User: My starting design is a 67-residue minibinder against a SnoaL-like domain-containing protein from Flavobacteriaceae. How does it sit?

Target: MTTQEVADKLVSLCREGKYPEAYGLYANDAVSIEMPGVPNEVTEGLDNILKGFEQWASMIEESHGGTVGDPVVAGNHFVVPMTSDVTFKDGRRVNMEELSMYQVEGGKIKKASFHYDPTTMF

Binder: MSEKTIKAIKKMIKLAKRVIEEGESIADVFDEYYDYLKKSGLDKKTRHALFAIAMQILFAYMKLLSQ

A model of the two together, with the target as the first chain:
Amino acid sequence: MTTQEVADKLVSLCREGKYPEAYGLYANDAVSIEMPGVPNEVTEGLDNILKGFEQWASMIEESHGGTVGDPVVAGNHFVVPMTSDVTFKDGRRVNMEELSMYQVEGGKIKKASFHYDPTTMF
Amino acid sequence: MSEKTIKAIKKMIKLAKRVIEEGESIADVFDEYYDYLKKSGLDKKTRHALFAIAMQILFAYMKLLSQ
């Protein structure tokens, strides 16, 4: 898969709410990077990335919707703007806005980095 | 403090021990604790406060593991 094809497939899966399936686009040794200073800032390996997603999902009481923007592709990288409006199980309601950046190698995502205002989360 | 609240705190401690001592997944424990709280008869504000404490305990444990 080209970088454009990976980007299009990721966005399609996320728009359908098929987030676990989107991780099928990741290499087994992928690295995920959050904002500096947040819990689990760096996660190495797809198994650990999946555990991080499961932990994230287990904190959500209710989703009120969200958006997945069009990908912007440059070389072997792409960026997707995303929003998610959620109530956490501790009662906080947060409208998350982020830029999700991905590096593609050999038709797989090798690195994902997520850029957001961490003060809305922590 | 109500009997329901005391029971919910005891449940939280047992679940946290399953993560810390037995390696159970934090996600599974959060799902189990949330379900317990929904069935407890506690009001929503109290349930949210108790879940916040559970999150704080287990996130602190995760930070200790990363040192």

Model: On binder helix 2, I26 meets target Q55, A27 meets target E54, and F30 covers target S58 and M59. D31 forms a salt bridge with target K89, and Y34 hydrogen-bonds to target E61. On helix 3, H48 also bonds to target E61, while F51, M55, F59 and M62 rest against target K89, D90, M59 and Q55, respectively. All structures and outcomes here are computed, not measured.

User: What do the binder substitutions A27S and F51Y do?

Model: A27 touches target E54, and F51 target K89. The modelled interface deteriorates sharply, leaving no reliable pose. Both substitutions add hydroxyls, which may be costly to bury without partners.

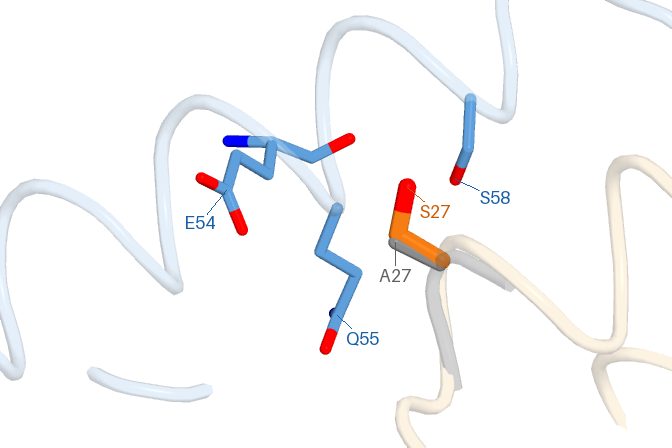
A27S overlaid near target E54, Q55 and S58, with the old side chain gray, the new orange and target residues blue. Here and below, any dashes link polar atoms that lie close in one sampled model; a bond that most other predictions lack is treated as absent in the text.

User: And A27T with M55R?

Model: A27 and M55 lie against target E54 and D90. The pair is predicted to be strongly deleterious, with no dependable placement. Arginine beside aspartate looks attractive, but nearby opposite charges do not guarantee a fit.

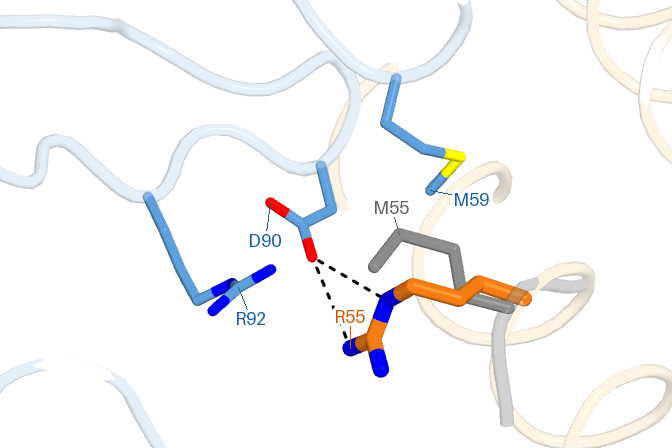
M55R beside target M59, D90 and R92.

User: What about A27M and F51M?

Model: These replace the contacts with target E54 and K89, and the modelled interface deteriorates greatly. The methionines keep those partners, M51 adds target D90, and M55 reaches target M59. However, I26 and M62 lose target Q55, and F30 loses target S58, suggesting that the binder fits the target helix less closely.

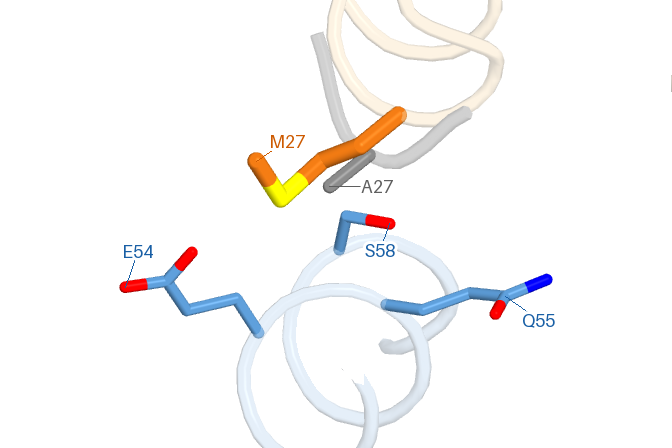
A27M with target E54, Q55 and S58.

User: How do I26F and F59W fare?

Model: I26 meets target Q55, and F59 target M59. Enlarging both is predicted to be deleterious. F26 keeps its partner, but W59 trades target M59 for P39, and F30 loses target S58. The extra bulk may disturb neighbouring packing.

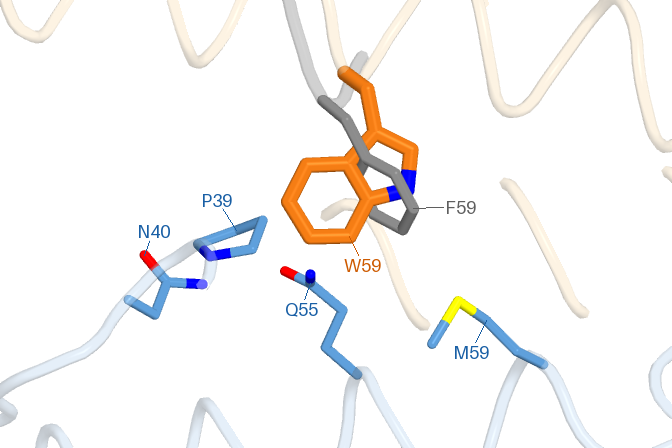
F59W among target P39, N40, Q55 and M59.

User: Suppose the variant has F30P, Y34F and K44M.

Model: F30 covers target S58 and M59, while Y34 bonds to target E61, which K44 only grazes. The modelled interface deteriorates severely, and the pose becomes uncertain. Proline probably distorts helix 2, and phenylalanine lacks tyrosine's bonding hydroxyl.

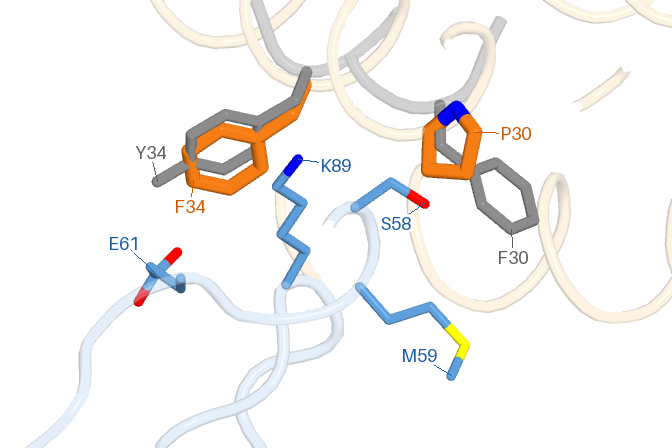
Y34F and F30P overlaid near target S58, M59, E61 and K89.

User: What happens with F30M and F51K?

Model: F30 lies over target S58 and M59, and F51 against target K89. Losing both rings is predicted to be highly deleterious. No clear pose emerges; flexible chains may pack less well, and the new lysine could repel target K89.

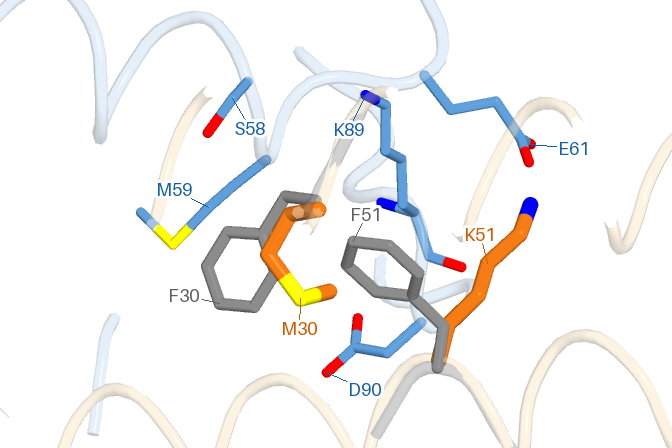
F30M and F51K overlaid near target S58, M59, E61, K89 and D90.

User: And A27L, H48W and M55A together?

Model: A27 touches target E54, H48 bonds to target E61, and M55 meets target D90. The modelled interface deteriorates markedly, without a trustworthy pose. Leucine and tryptophan may crowd their sites, while alanine offers less packing surface.

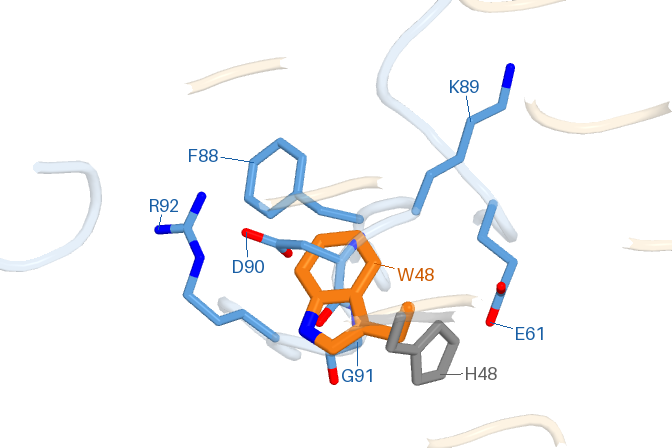
H48W overlaid near target E61, F88, K89, D90, G91 and R92.

User: What about E24V, F30Y and A52G?

Model: E24, in a loop, has no steady target partner; F30 covers target S58 and M59; A52 grazes target D90. The modelled interface improves, and this variant replaces the starting design as the current lead. Y30 keeps the ring's contacts, V24 remains unengaged, and G52 still skims target D90. Elsewhere, F59 gains target F122, M62 gains target P39, and K63 hydrogen-bonds to the backbone of target G37. Helix 3 may settle closer, though no single substitution can be credited.

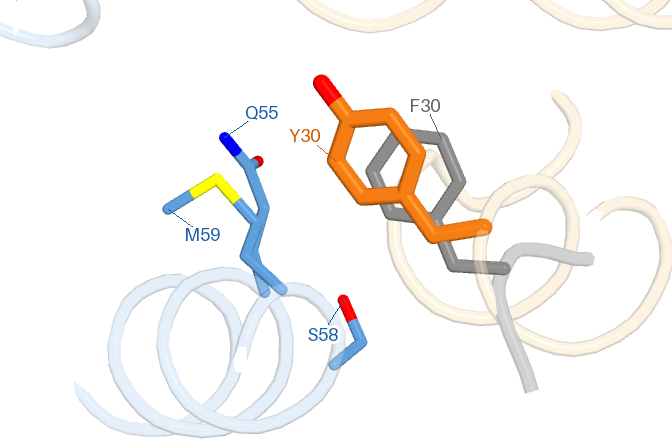
F30Y beside target Q55, S58 and M59.

User: What do H48R and Q56R do to the current lead?

Model: H48 bonds to target E61 and touches target D90 and G91, whereas Q56 has no consistent partner. The combination is predicted to be strongly deleterious, with placement unresolved. Despite the acidic surroundings, arginine may be too long to replace histidine.

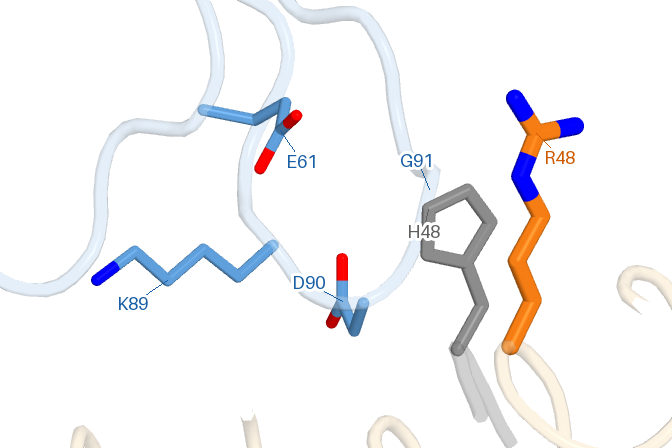
H48R with target E61, K89, D90 and G91.

User: How about Y30S, Y34Q and M62S?

Model: Y30 contacts target S58 and M59, Y34 target E61 and K89, and M62 target P39, N40 and Q55. The modelled interface deteriorates drastically. There is no settled pose, plausibly because so much packing surface disappears.

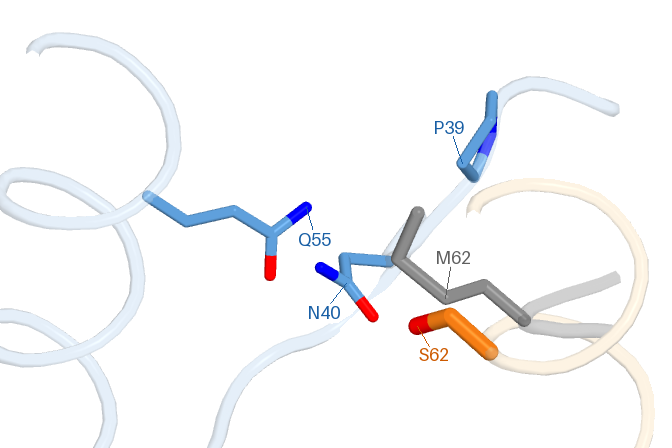
M62S overlaid near target P39, N40 and Q55.

User: And Y34Q, H48W and G52Y?

Model: Y34 and H48 both bond to target E61, and G52 brushes target D90. This variant is predicted to be severely deleterious, and it sits differently. Q34 grazes target P36; W48 bonds to that residue's backbone and contacts target M35, P36, V38, P118 and T119; Y52 meets target H115 and Y116. These contacts apparently cannot compensate for the original arrangement.

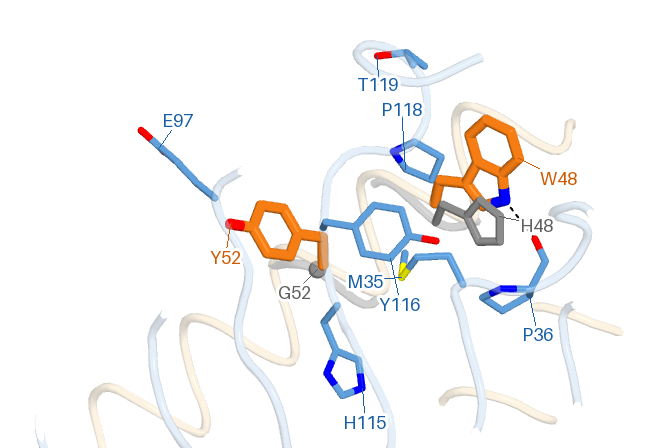
H48W and G52Y, with binders superimposed, near target M35, P36, H115, Y116, P118 and T119.

User: What follows from Y30T, F51Y and M55E?

Model: Y30 covers target S58 and M59, while F51 and M55 meet target K89 and D90. The modelled interface deteriorates steeply, leaving the pose in doubt. Threonine gives up ring packing, and glutamate may repel target D90.

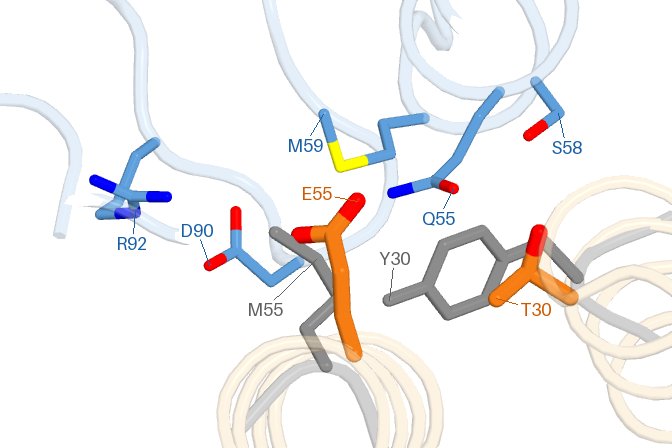
Y30T and M55E overlaid near target Q55, S58, M59, D90 and R92.

User: Consider D31H, H48N and F51Q.

Model: D31 pairs with target K89, F51 rests on that lysine, and H48 bonds to target E61. Replacing them is predicted to be highly deleterious. No convincing pose remains, perhaps because the lysine loses both its charge partner and its aromatic cover.

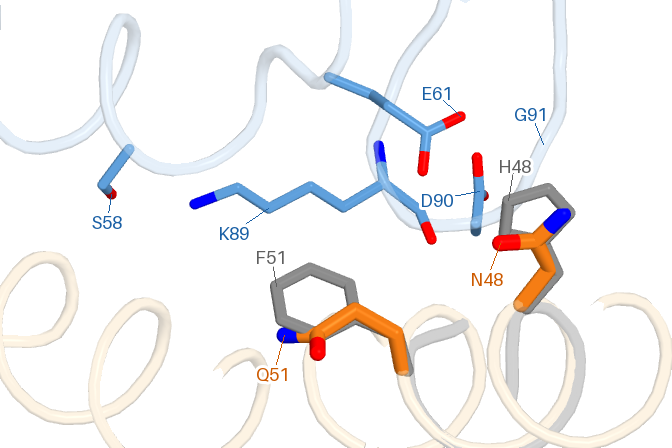
H48N and F51Q overlaid near target S58, E61, K89, D90 and G91.

User: What about I26K, Y34F and F51Y?

Model: The original residues engage target Q55, E61 and K89, respectively. A large deterioration of the modelled interface follows, with no reliable placement. The hydroxyl added at 51 probably cannot replace the one removed at 34, and the charge at 26 may also contribute.

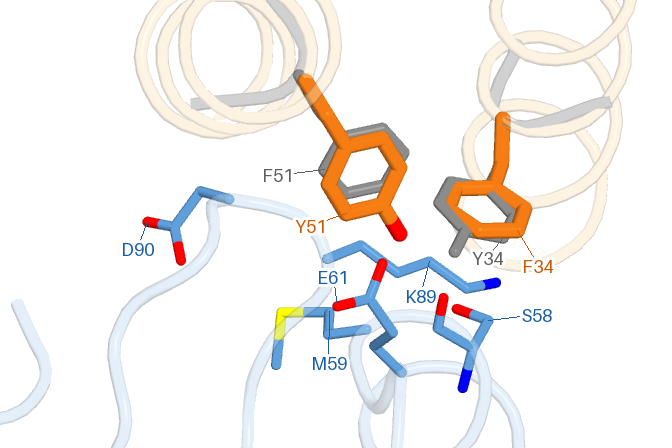
Y34F and F51Y overlaid near target S58, M59, E61, K89 and D90.

User: And Y34H with M62V?

Model: Y34 bonds to target E61, and M62 spans target P39, N40 and Q55. The pair is predicted to be strongly deleterious, and the pose is unclear. Both replacements are shorter and may fail to reach those partners.

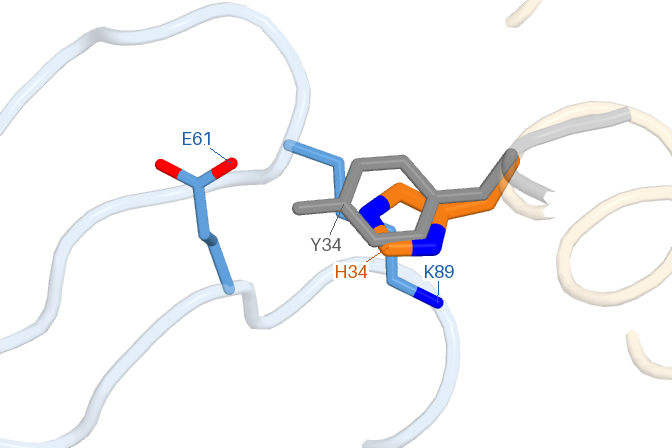
Y34H overlaid near target E61 and K89.

User: How do I53V and M62Q fare?

Model: I53 has no steady target contact, while M62 lies against target P39, N40 and Q55. The pair is predicted to be beneficial and is carried into the current lead. V53 stays unengaged; Q62 still touches target P39 and now hydrogen-bonds to target N40 and Q55. Glutamine offers roughly methionine's reach with an amide suited to these polar neighbours, a likely explanation, although its effect is not isolated from I53V.

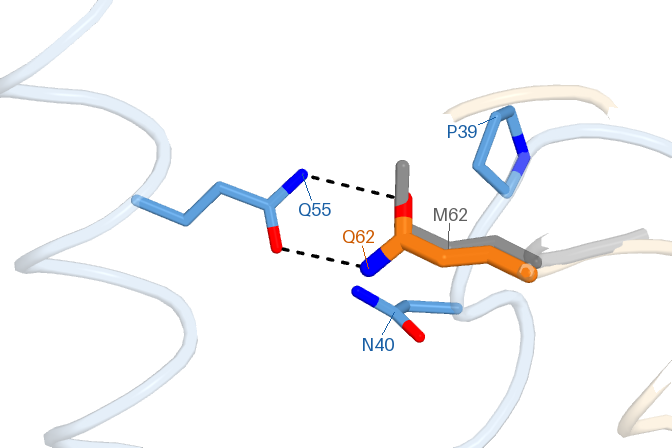
M62Q beside target P39, N40 and Q55.

User: What happens with Y34E, H48N and G52Y?

Model: Y34 and H48 bond to target E61, and G52 skims target D90. The modelled interface deteriorates greatly, with no well-defined pose. Glutamate may repel target E61, and tyrosine may crowd the loop around target D90.

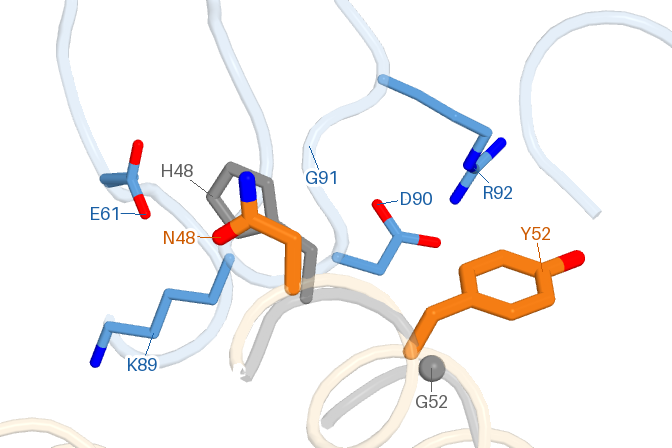
H48N and G52Y overlaid near target E61, K89, D90, G91 and R92.

User: And H48Y with K63M?

Model: H48 bonds to target E61; K63 bonds to the backbone of target G37 and lies along target V38 and P39. This variant is predicted to be severely deleterious, with uncertain placement. Methionine cannot donate lysine's hydrogen bond, and tyrosine may not fit histidine's site.

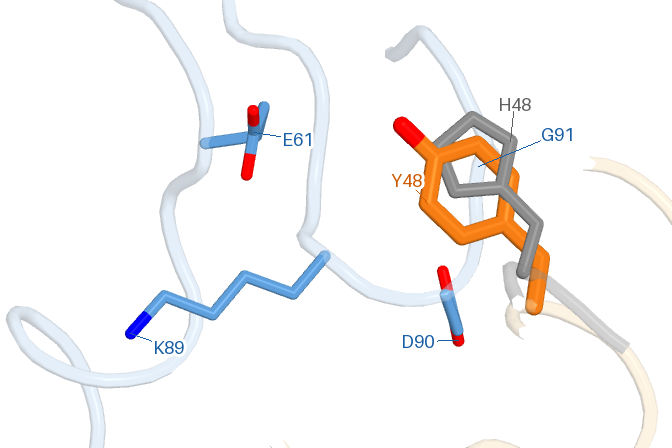
H48Y with target E61, K89, D90 and G91.

User: Which design comes out best overall?

Model: The one carrying E24V, F30Y, A52G, I53V and M62Q. Its modelled interface improves greatly on the start and is predicted with confidence.

Final binder: MSEKTIKAIKKMIKLAKRVIEEGVSIADVYDEYYDYLKKSGLDKKTRHALFGVAMQILFAYQKLLSQ

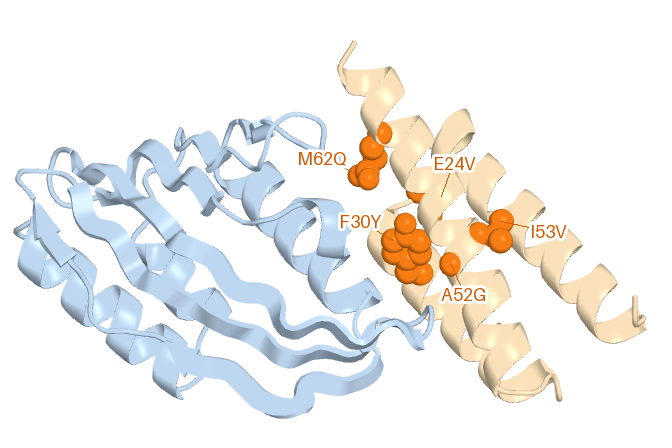
The final complex, with the target pale blue, the binder pale orange and side chains differing from the start as orange spheres.

User: What does this target want from a binder?

Model: The predictions favor hydrogen-bond donors of the right reach, Y34 and H48, at target E61, with acidic D31 and aromatic F51 around target K89 and nonpolar M55 against target D90. Along the target helix they favor hydrophobic I26, small A27 and a ring at 30, where tyrosine covers target Q55, S58 and M59. F59 supplies nonpolar contact with target P39, M59 and F122, the amide of Q62 bonds to target N40 and Q55, and K63 donates to the backbone of target G37.

They disfavor variants that replace Y34 or H48, remove the ring at 30, alter F51, enlarge 27 or 52, put a charge at 55, or shorten 62. Because every substitution comes in combination, these preferences are inferences. Overall, the predictions favor preserving the close fit around target E61 and K89 while adding polar contacts along the target loop from G37 to N40.